# A minibinder against a Mariprofundus ferrooxydans DUF2730 family protein

Target sequence: MMDANFWLAVLRDVLTGAVYLYVFFSNRRKATTKNIEDMKAHVAEQQKLNDKRLTMLESDIKHLPTHTDLDSINKTLSNVEGTLGGLKRAVDLMNQHLLNSKGKA

Starting binder: SEAIIIALLADIINLMIFVELLEAYIERLIEKSGGERRERLEERLERAREYRRQLEELARQLDPSGKRFAEIKEIILQANAPRIQRIKDLINN

In silico complex, binder last:
């Protein structure tokens, strides 16, 4: 059986490629080399964060003793809240940029 | 641009899938629990559900039609399918 770390590396590369191809084909009219490179870097970083979240959850389910699971869940929820806050800010800035520069995308 | 919207949707969807798995895990723990421990777990479950609802709202803001959301979600689910199933199996074990 393949190790979880190997599976995560494979999954990260496959998912990064799939999202990149979807973005490329969905934006065929407007893609630029610079925007594509910036998007690749962003997707790769987000896949690393996603891999880490899934790895931590899997490990907690397998190994976490009952007396510490409430605290671990609480910490995980706090991390989700932080990430959600970042996403809210990113969406707000995107909406402000669209309204200020060109309106509807 | 369009590319940025799609990248943000993917980030939102990845976190939504994670929160859904976390909810399933907490729900399983609640099934095995009673008393004060069950009450504490139910509080955590409600927090997770609220975060998922907020993620759903963000996705609607970026993609009101839901079409891109569904397409991106399908890609992400297919790419992660074995890992997600393994986690679900662990939860139910």
């Amino acid at each position: 059986m393949m190790d979880a770390n190997f599976w995560l590396a494979v999954l990260r590369d496959v998912l990064t490629g799939a999202v990149y191809l979807y973005v490329f084909f969905s934006n065929r009219r407007k893609a630029t080399t610079k925007n594509i490179e910036d998007m690749k870097a962003h997707v790769a970083e987000q896949q690393k964060l996603n891999d880490k979240r899934l790895t931590m959850l899997e490990s907690d389910i397998k190994h976490l003793p009952t007396h510490t699971d409430l605290d671990s869940i609480n910490k995980t929820l706090s991390n989700v809240e932080g990430t959600l806050g970042g996403l809210k800010r990113a969406v707000d800035l995107m909406n402000q940029h669209l309204l200020n520069s060109k309106g509807k995308a | 641009s369009e590319a940025i919207i799609i990248a943000l949707l993917a980030d939102i969807i990845n976190l939504m899938i994670f929160v859904e798995l976390l909810e399933a895990y907490i729900e399983r723990l609640i099934e095995k629990s009673g008393g004060e421990r069950r009450e504490r777990l139910e509080e955590r479950l409600e927090r997770a559900r609220e975060y998922r609802r907020q993620l759903e709202e963000l996705a609607r803001q970026l993609d009101p039609s839901g079409k891109r959301f569904a397409e991106i979600k399908e890609i992400i689910l297919q790419a992660n399918a074995p890992r997600i199933q393994r986690i679900k199996d662990l939860i139910n074990n």

The site on this DUF2730 family protein was long and mostly helical. The 93-residue binder's first two helices covered a largely hydrophobic stretch from target Leu70 to Met94, while its first and third reached the segment around target Leu54. Every structure and binding effect described here is a computational prediction, not a measurement.

## 1. I4L, L21D and I76F

The binder bearing I4L, L21D and I76F was predicted to perform like the parent sequence, initially the starting binder, and was set aside. Binder Leu4 retained target Met94, and Asp21 replaced a leucine that had only grazed the target. The pose shifted, with binder Phe76 meeting target Val43 instead of Leu15.

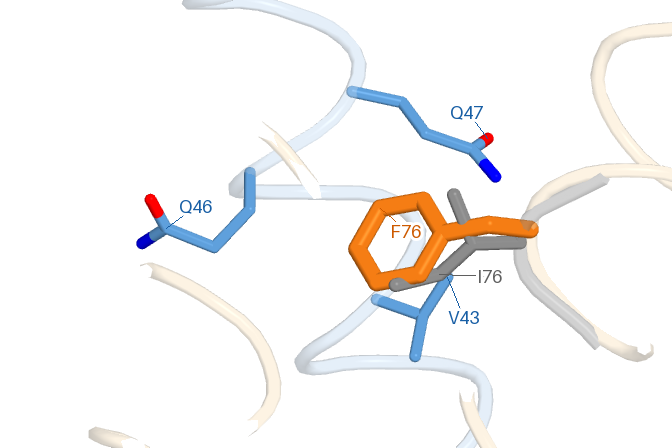
I76F near target Val43, Gln46 and Gln47, with the old binder laid onto the new pose (old side chain gray, new orange, target residues blue). Only one of the repeated predictions is pictured each time, with dashes for its possible hydrogen bonds; only those that persist from model to model count as bonds in the text.

## 2. D11E and I12V

D11E and I12V, placed in the parent sequence, left predicted binding about where it was and were not kept. Binder Glu11 traded a hydrogen bond to target His42 for a salt bridge with Arg53, while the smaller Val12 still reached target Leu87.

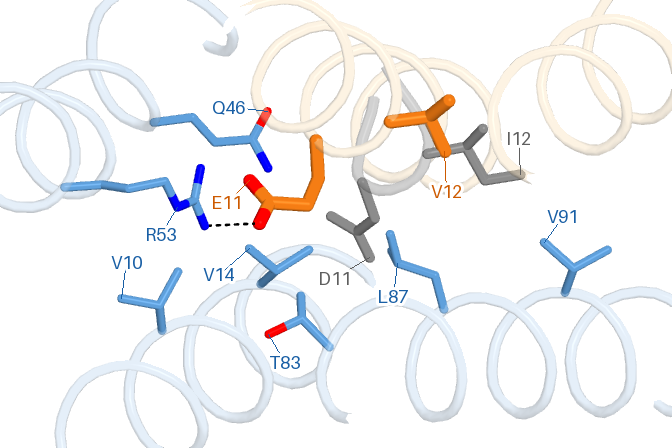
D11E and I12V near target Gln46, Arg53 and Leu87.

## 3. Y25W and R83K

Y25W and R83K rendered the binder more potent in the prediction, and this mutant became the parent sequence. Binder Trp25 kept the tyrosine's contacts with target Ile61 and Ile73, and its broader ring added Leu57 and Asp60. Binder Lys83 preserved packing on target Leu54 and a hydrogen bond to Thr55, losing Leu8 but gaining a salt bridge with Asp51. Either change could explain the gain.

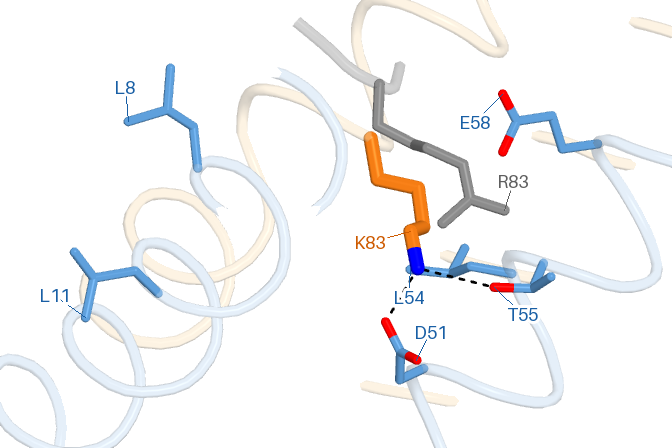
R83K near target Asp51, Leu54 and Thr55.

## 4. I12V and A48L

By the model's reckoning, the I12V and A48L mutant bound more weakly than the parent sequence. Binder Val12 again held target Leu87. Binder Leu48 packed against target Leu77, which alanine had only brushed, but binder Leu22 lost that residue and Arg44 lost target Leu70. Crowding around target Leu77 was a plausible cause.

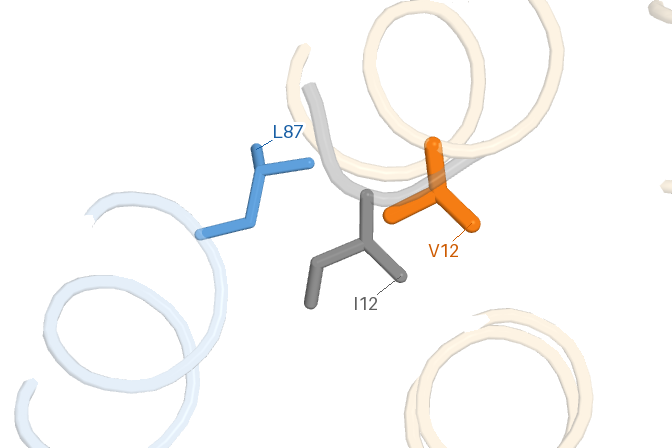
I12V beside target Leu87.

## 5. R44Y, I75V and K83N

Introducing R44Y, I75V and K83N lowered predicted binding. Binder Tyr44 kept the arginine's packing but not its hydrogen bond to the backbone of target Leu70, and Val75 lost steady contact. Binder Asn83 hydrogen-bonded to target Asp51, but the shorter, neutral side chain gave up the salt bridge, Leu54 and Thr55.

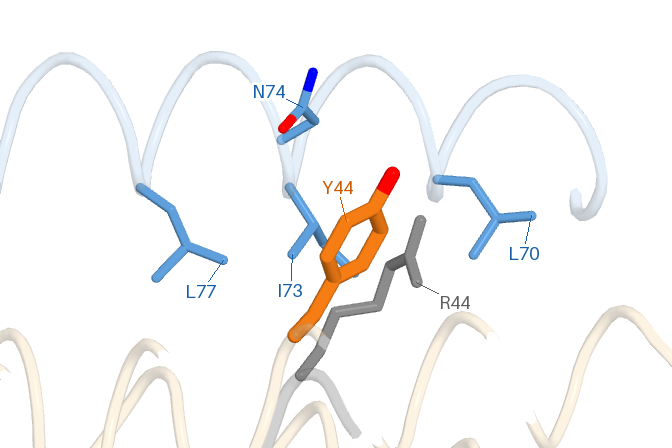
R44Y among target Leu70, Ile73, Asn74 and Leu77.

## 6. F18I and Q54M

What F18I and Q54M did was reduce computed binding. Binder Phe18 had spanned target Arg53, Leu57, Thr76 and Val80, whereas isoleucine reached only Arg53 and Leu54. Binder Met54 retained target Leu84 but lacked the glutamine's hydrogen bond to Lys88. Both losses may have mattered.

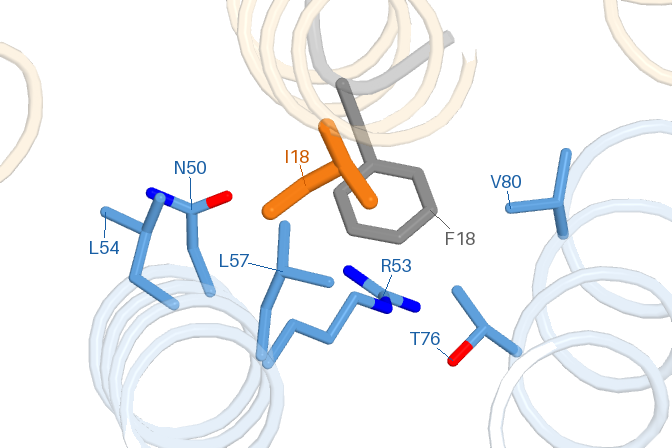
F18I near target Arg53, Leu54, Leu57, Thr76 and Val80.

## 7. I6E and L22Y

The binder bearing I6E and L22Y underperformed the parent sequence in the prediction. Binder Glu6 exchanged packing on target Phe24 and Met39 for a salt bridge with Arg28. Binder Tyr22 hydrogen-bonded to target Thr76 and added Leu57 and Ile73, but binder Trp25 and Ile26 both lost Ile73, suggesting that the ring displaced its neighbors.

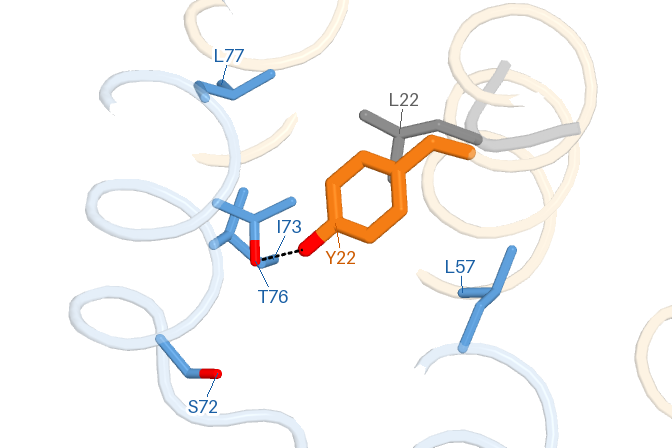
L22Y among target Leu57, Ile73, Thr76 and Leu77.

## 8. F18L, L41Y and Y51F

F18L, L41Y and Y51F together shifted predicted binding unfavorably. Binder Leu18 fell short of target Thr76 and Val80, and Phe51 kept its packing but lacked the hydroxyl that had bonded to target Glu81. A new hydrogen bond from binder Tyr41 to target Asp69 apparently did not compensate.

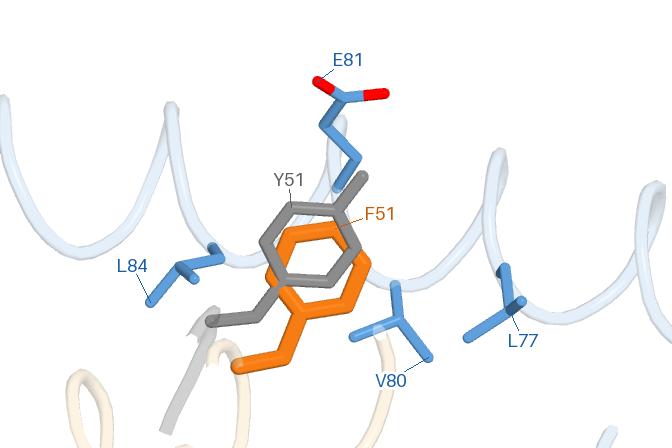
Y51F against target Leu77, Val80, Glu81 and Leu84.

## 9. I4G, L15M and L58T

I4G, L15M and L58T rendered the modelled binder neither more nor less potent and were not adopted. Binder Met15 covered target Arg53, Val80 and Thr83 as leucine had. Binder Gly4 nearly lost target Met94 and Thr58 lost target Leu87, so this end of the interface seemed tolerant of smaller side chains.

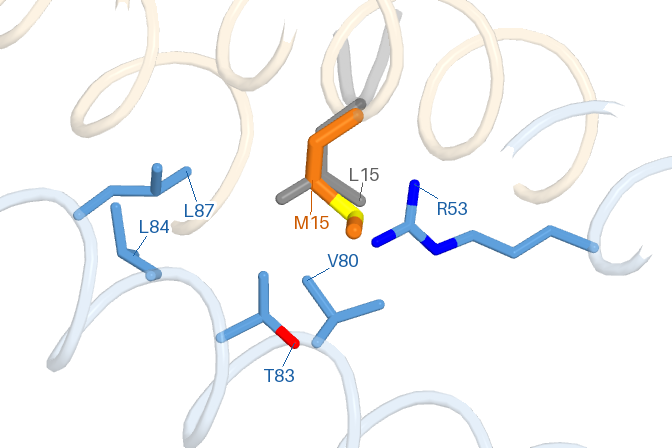
L15M near target Arg53, Val80 and Thr83.

## 10. A3S, R68M and I75E

By the model's reckoning, the A3S, R68M and I75E mutant bound about as well as the parent sequence, which was retained. Binder position 3 remained marginal and position 68 stayed off the target. Binder Glu75 lost the isoleucine's packing on target Tyr20 and Val23 at no evident net cost.

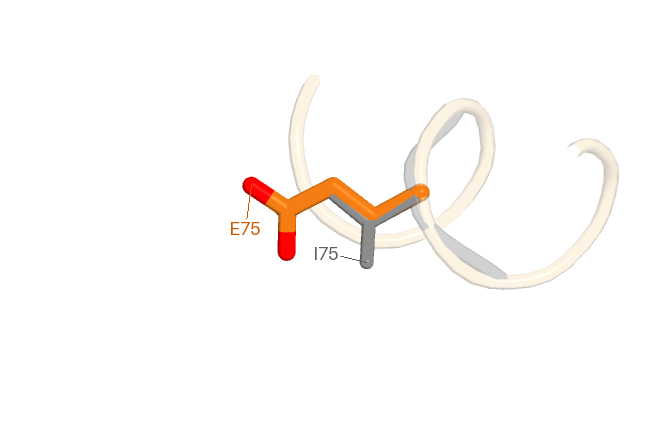
I75E, with the old binder laid onto the new pose and no target residue close enough to draw.

## 11. A3E, A10V and D11E

Introducing A3E, A10V and D11E raised predicted binding, and this mutant became the parent sequence. Where alanines had made only glancing contact, binder Glu3 packed on target His42 and Val10 on His42, Val43 and Gln46. Binder Glu11 kept target Gln46 and added Leu87, while binder Arg68 and Glu71 met target Met39. Since D11E had brought no gain alongside I12V, better filling around target His42 was the likelier, though untested, explanation.

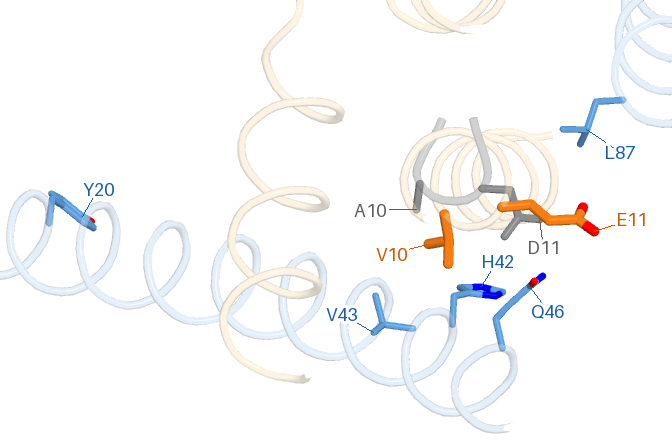
D11E and A10V near target His42, Val43, Gln46 and Leu87.

## 12. N14R and F18Y

What N14R and F18Y did was sharply reduce predicted binding. Binder Arg14 replaced the asparagine's hydrogen bond to target Asn50 with one to the Gln46 backbone. Binder Tyr18 kept the phenylalanine's partners but brought a hydroxyl into largely nonpolar surroundings. Elsewhere, binder Ile6 lost target His42, and Arg68 and Glu71 lost target Met39.

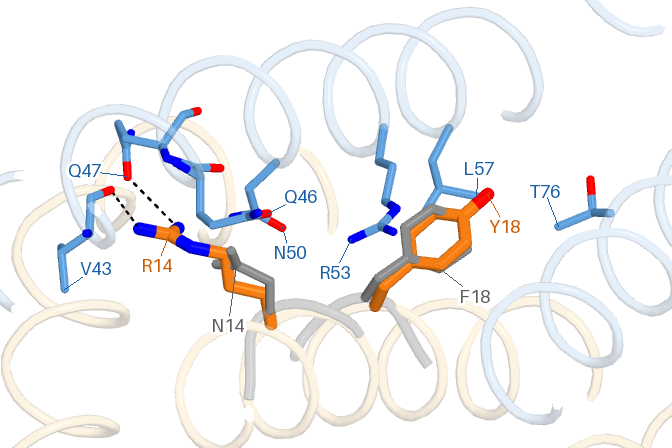
F18Y and N14R near target Gln46, Asn50, Arg53, Leu57 and Thr76.

## 13. V10I and W25L

The binder bearing V10I and W25L was computed to underperform the parent sequence. Binder Ile10 kept the valine's partners. Binder Leu25 held target Ile61 and reached Leu64 but lost Leu57, Asp60 and Ile73, which pointed to the missing ring as the main cost.

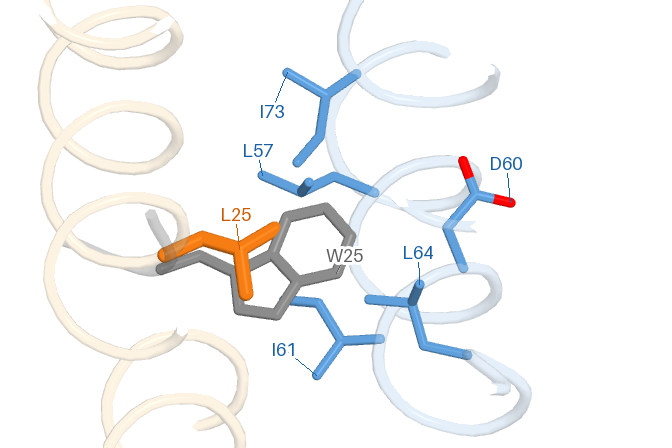
W25L near target Leu57, Asp60, Ile61, Leu64 and Ile73.

## 14. N14R and I84Q

N14R and I84Q, placed in the parent sequence, shifted predicted binding steeply downward. Binder Arg14 now hydrogen-bonded to target Gln47 instead of Asn50, and contacts with target His42 and Met39 were again lost. Binder Ile84 had scarcely met the target, and Gln84 made no steady contact. The repeated large drop implicated the long, charged arginine, although it was never tested alone.

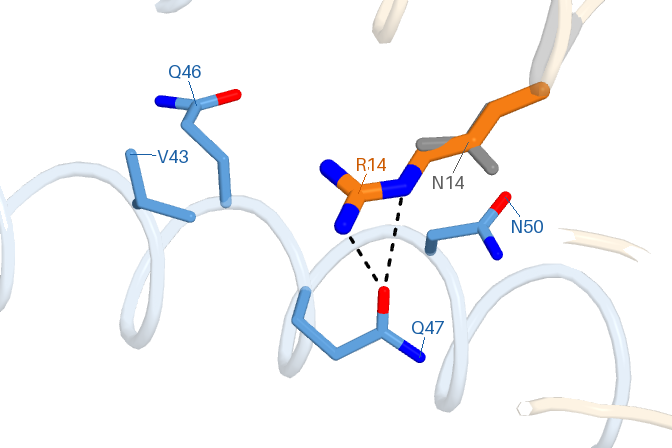
N14R near target Gln46, Gln47 and Asn50, with the old binder laid onto the new pose.

## 15. Y51W and R86V

Y51W and R86V rendered the binder less potent in the model. Binder Trp51 hydrogen-bonded to the backbone of target Leu77 but lost both its packing there and the bond to Glu81. Binder Val86 touched target Glu58 but could not replace the arginine's salt bridge.

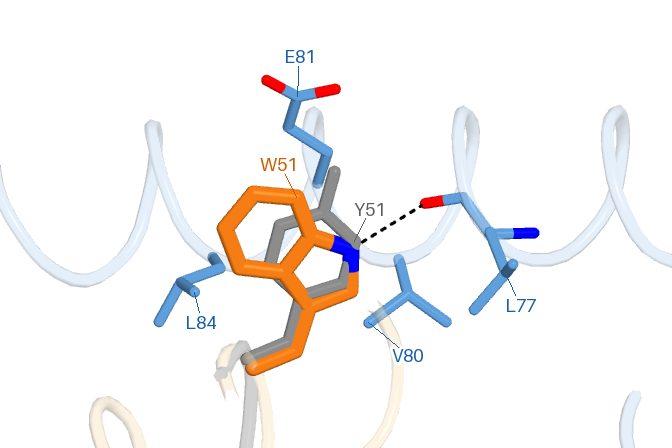
Y51W against target Leu77, Val80, Glu81 and Leu84.

## 16. I26W, I75M and L90Y

By the model's reckoning, the I26W, I75M and L90Y mutant was a far weaker binder than the parent sequence. Binder Trp26 added target Thr76 and Leu77, and Tyr90 added target Glu58. However, binder Met75 lost target Met39, Lys40 and Val43, and binder Ile6 and Val10 lost target His42. The added bulk may have unseated that region.

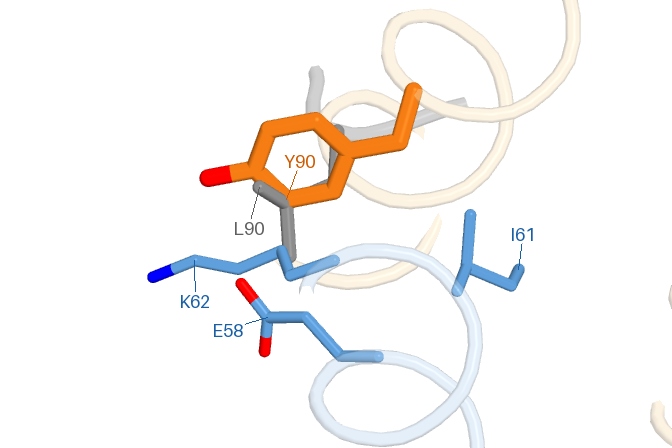
L90Y near target Glu58, Ile61 and Lys62.

## 17. L41W, A48V and Y51Q

Introducing L41W, A48V and Y51Q lowered computed binding. Binder Trp41 added target Ile73 and Val48 packed on target Leu77, but binder Ile26 and Leu22, respectively, lost those residues, again suggesting crowding. Binder Gln51 hydrogen-bonded to the target Leu77 backbone but gave up Glu81.

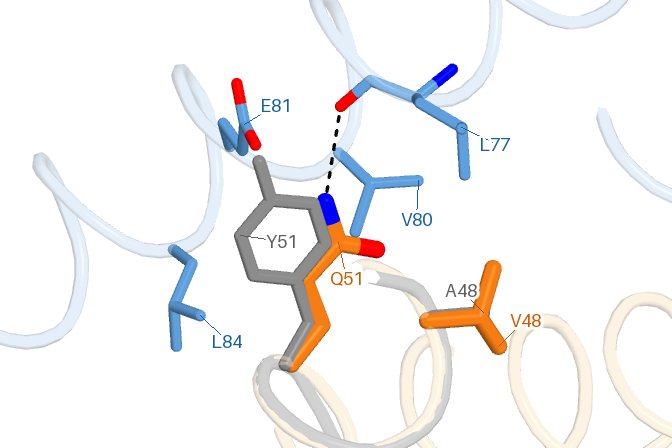
Y51Q and A48V near target Leu77, Val80, Glu81 and Leu84.

## 18. E2R and N14Q

What E2R and N14Q did was leave predicted binding roughly unchanged, so the parent sequence stood. Binder position 2 made no steady contact with either charge. Binder Gln14 packed on target Asn50 without the hydrogen bond, so losing that bond alone probably did not explain the arginine mutants.

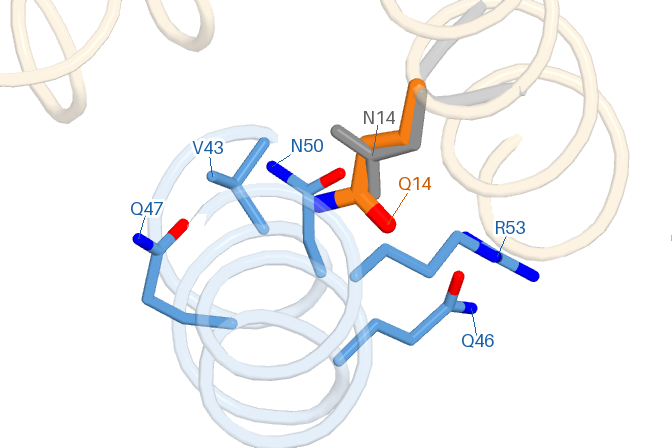
N14Q near target Gln46, Gln47 and Asn50.

## The final design and what the target wants

The best design was mutant 11, carrying A3E, A10V, D11E, Y25W and R83K. It was predicted to bind far better than the starting binder, with a confidently modelled interface.

Final binder: SEEIIIALLVEIINLMIFVELLEAWIERLIEKSGGERRERLEERLERAREYRRQLEELARQLDPSGKRFAEIKEIILQANAPKIQRIKDLINN

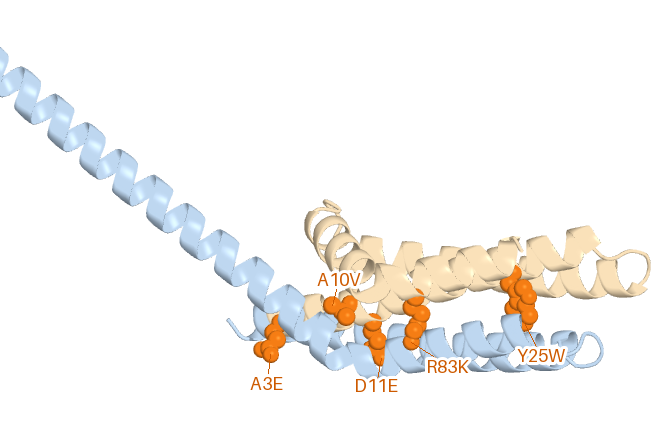
The final complex, with the target pale blue, the binder pale orange and side chains that differ from the start as orange spheres.

Every mutant combined changes, so preferences at single positions remained inferences. The predictions favored aromatic side chains at the center of the binder's interface: Phe18 across target Arg53, Leu57, Thr76 and Val80, Trp25 across target Leu57, Ile61 and Ile73, and Tyr51 along target Leu77 to Leu84, with its hydroxyl on Glu81. They also favored covering target His42, Val43 and Gln46 with binder Val10, flanked by Glu3 and Glu11.

Among polar groups, the predictions favored binder Lys83 and Arg86 opposite target Asp51 and Glu58, with binder Arg44 and Gln54 hydrogen-bonding to the target Leu70 backbone and Lys88. Binder position 14 accepted neutral asparagine or glutamine.

They argued against arginine at binder position 14, smaller side chains at 18 and 25, and extra bulk at 22, 26, 41 and 48, where new contacts came with losses elsewhere.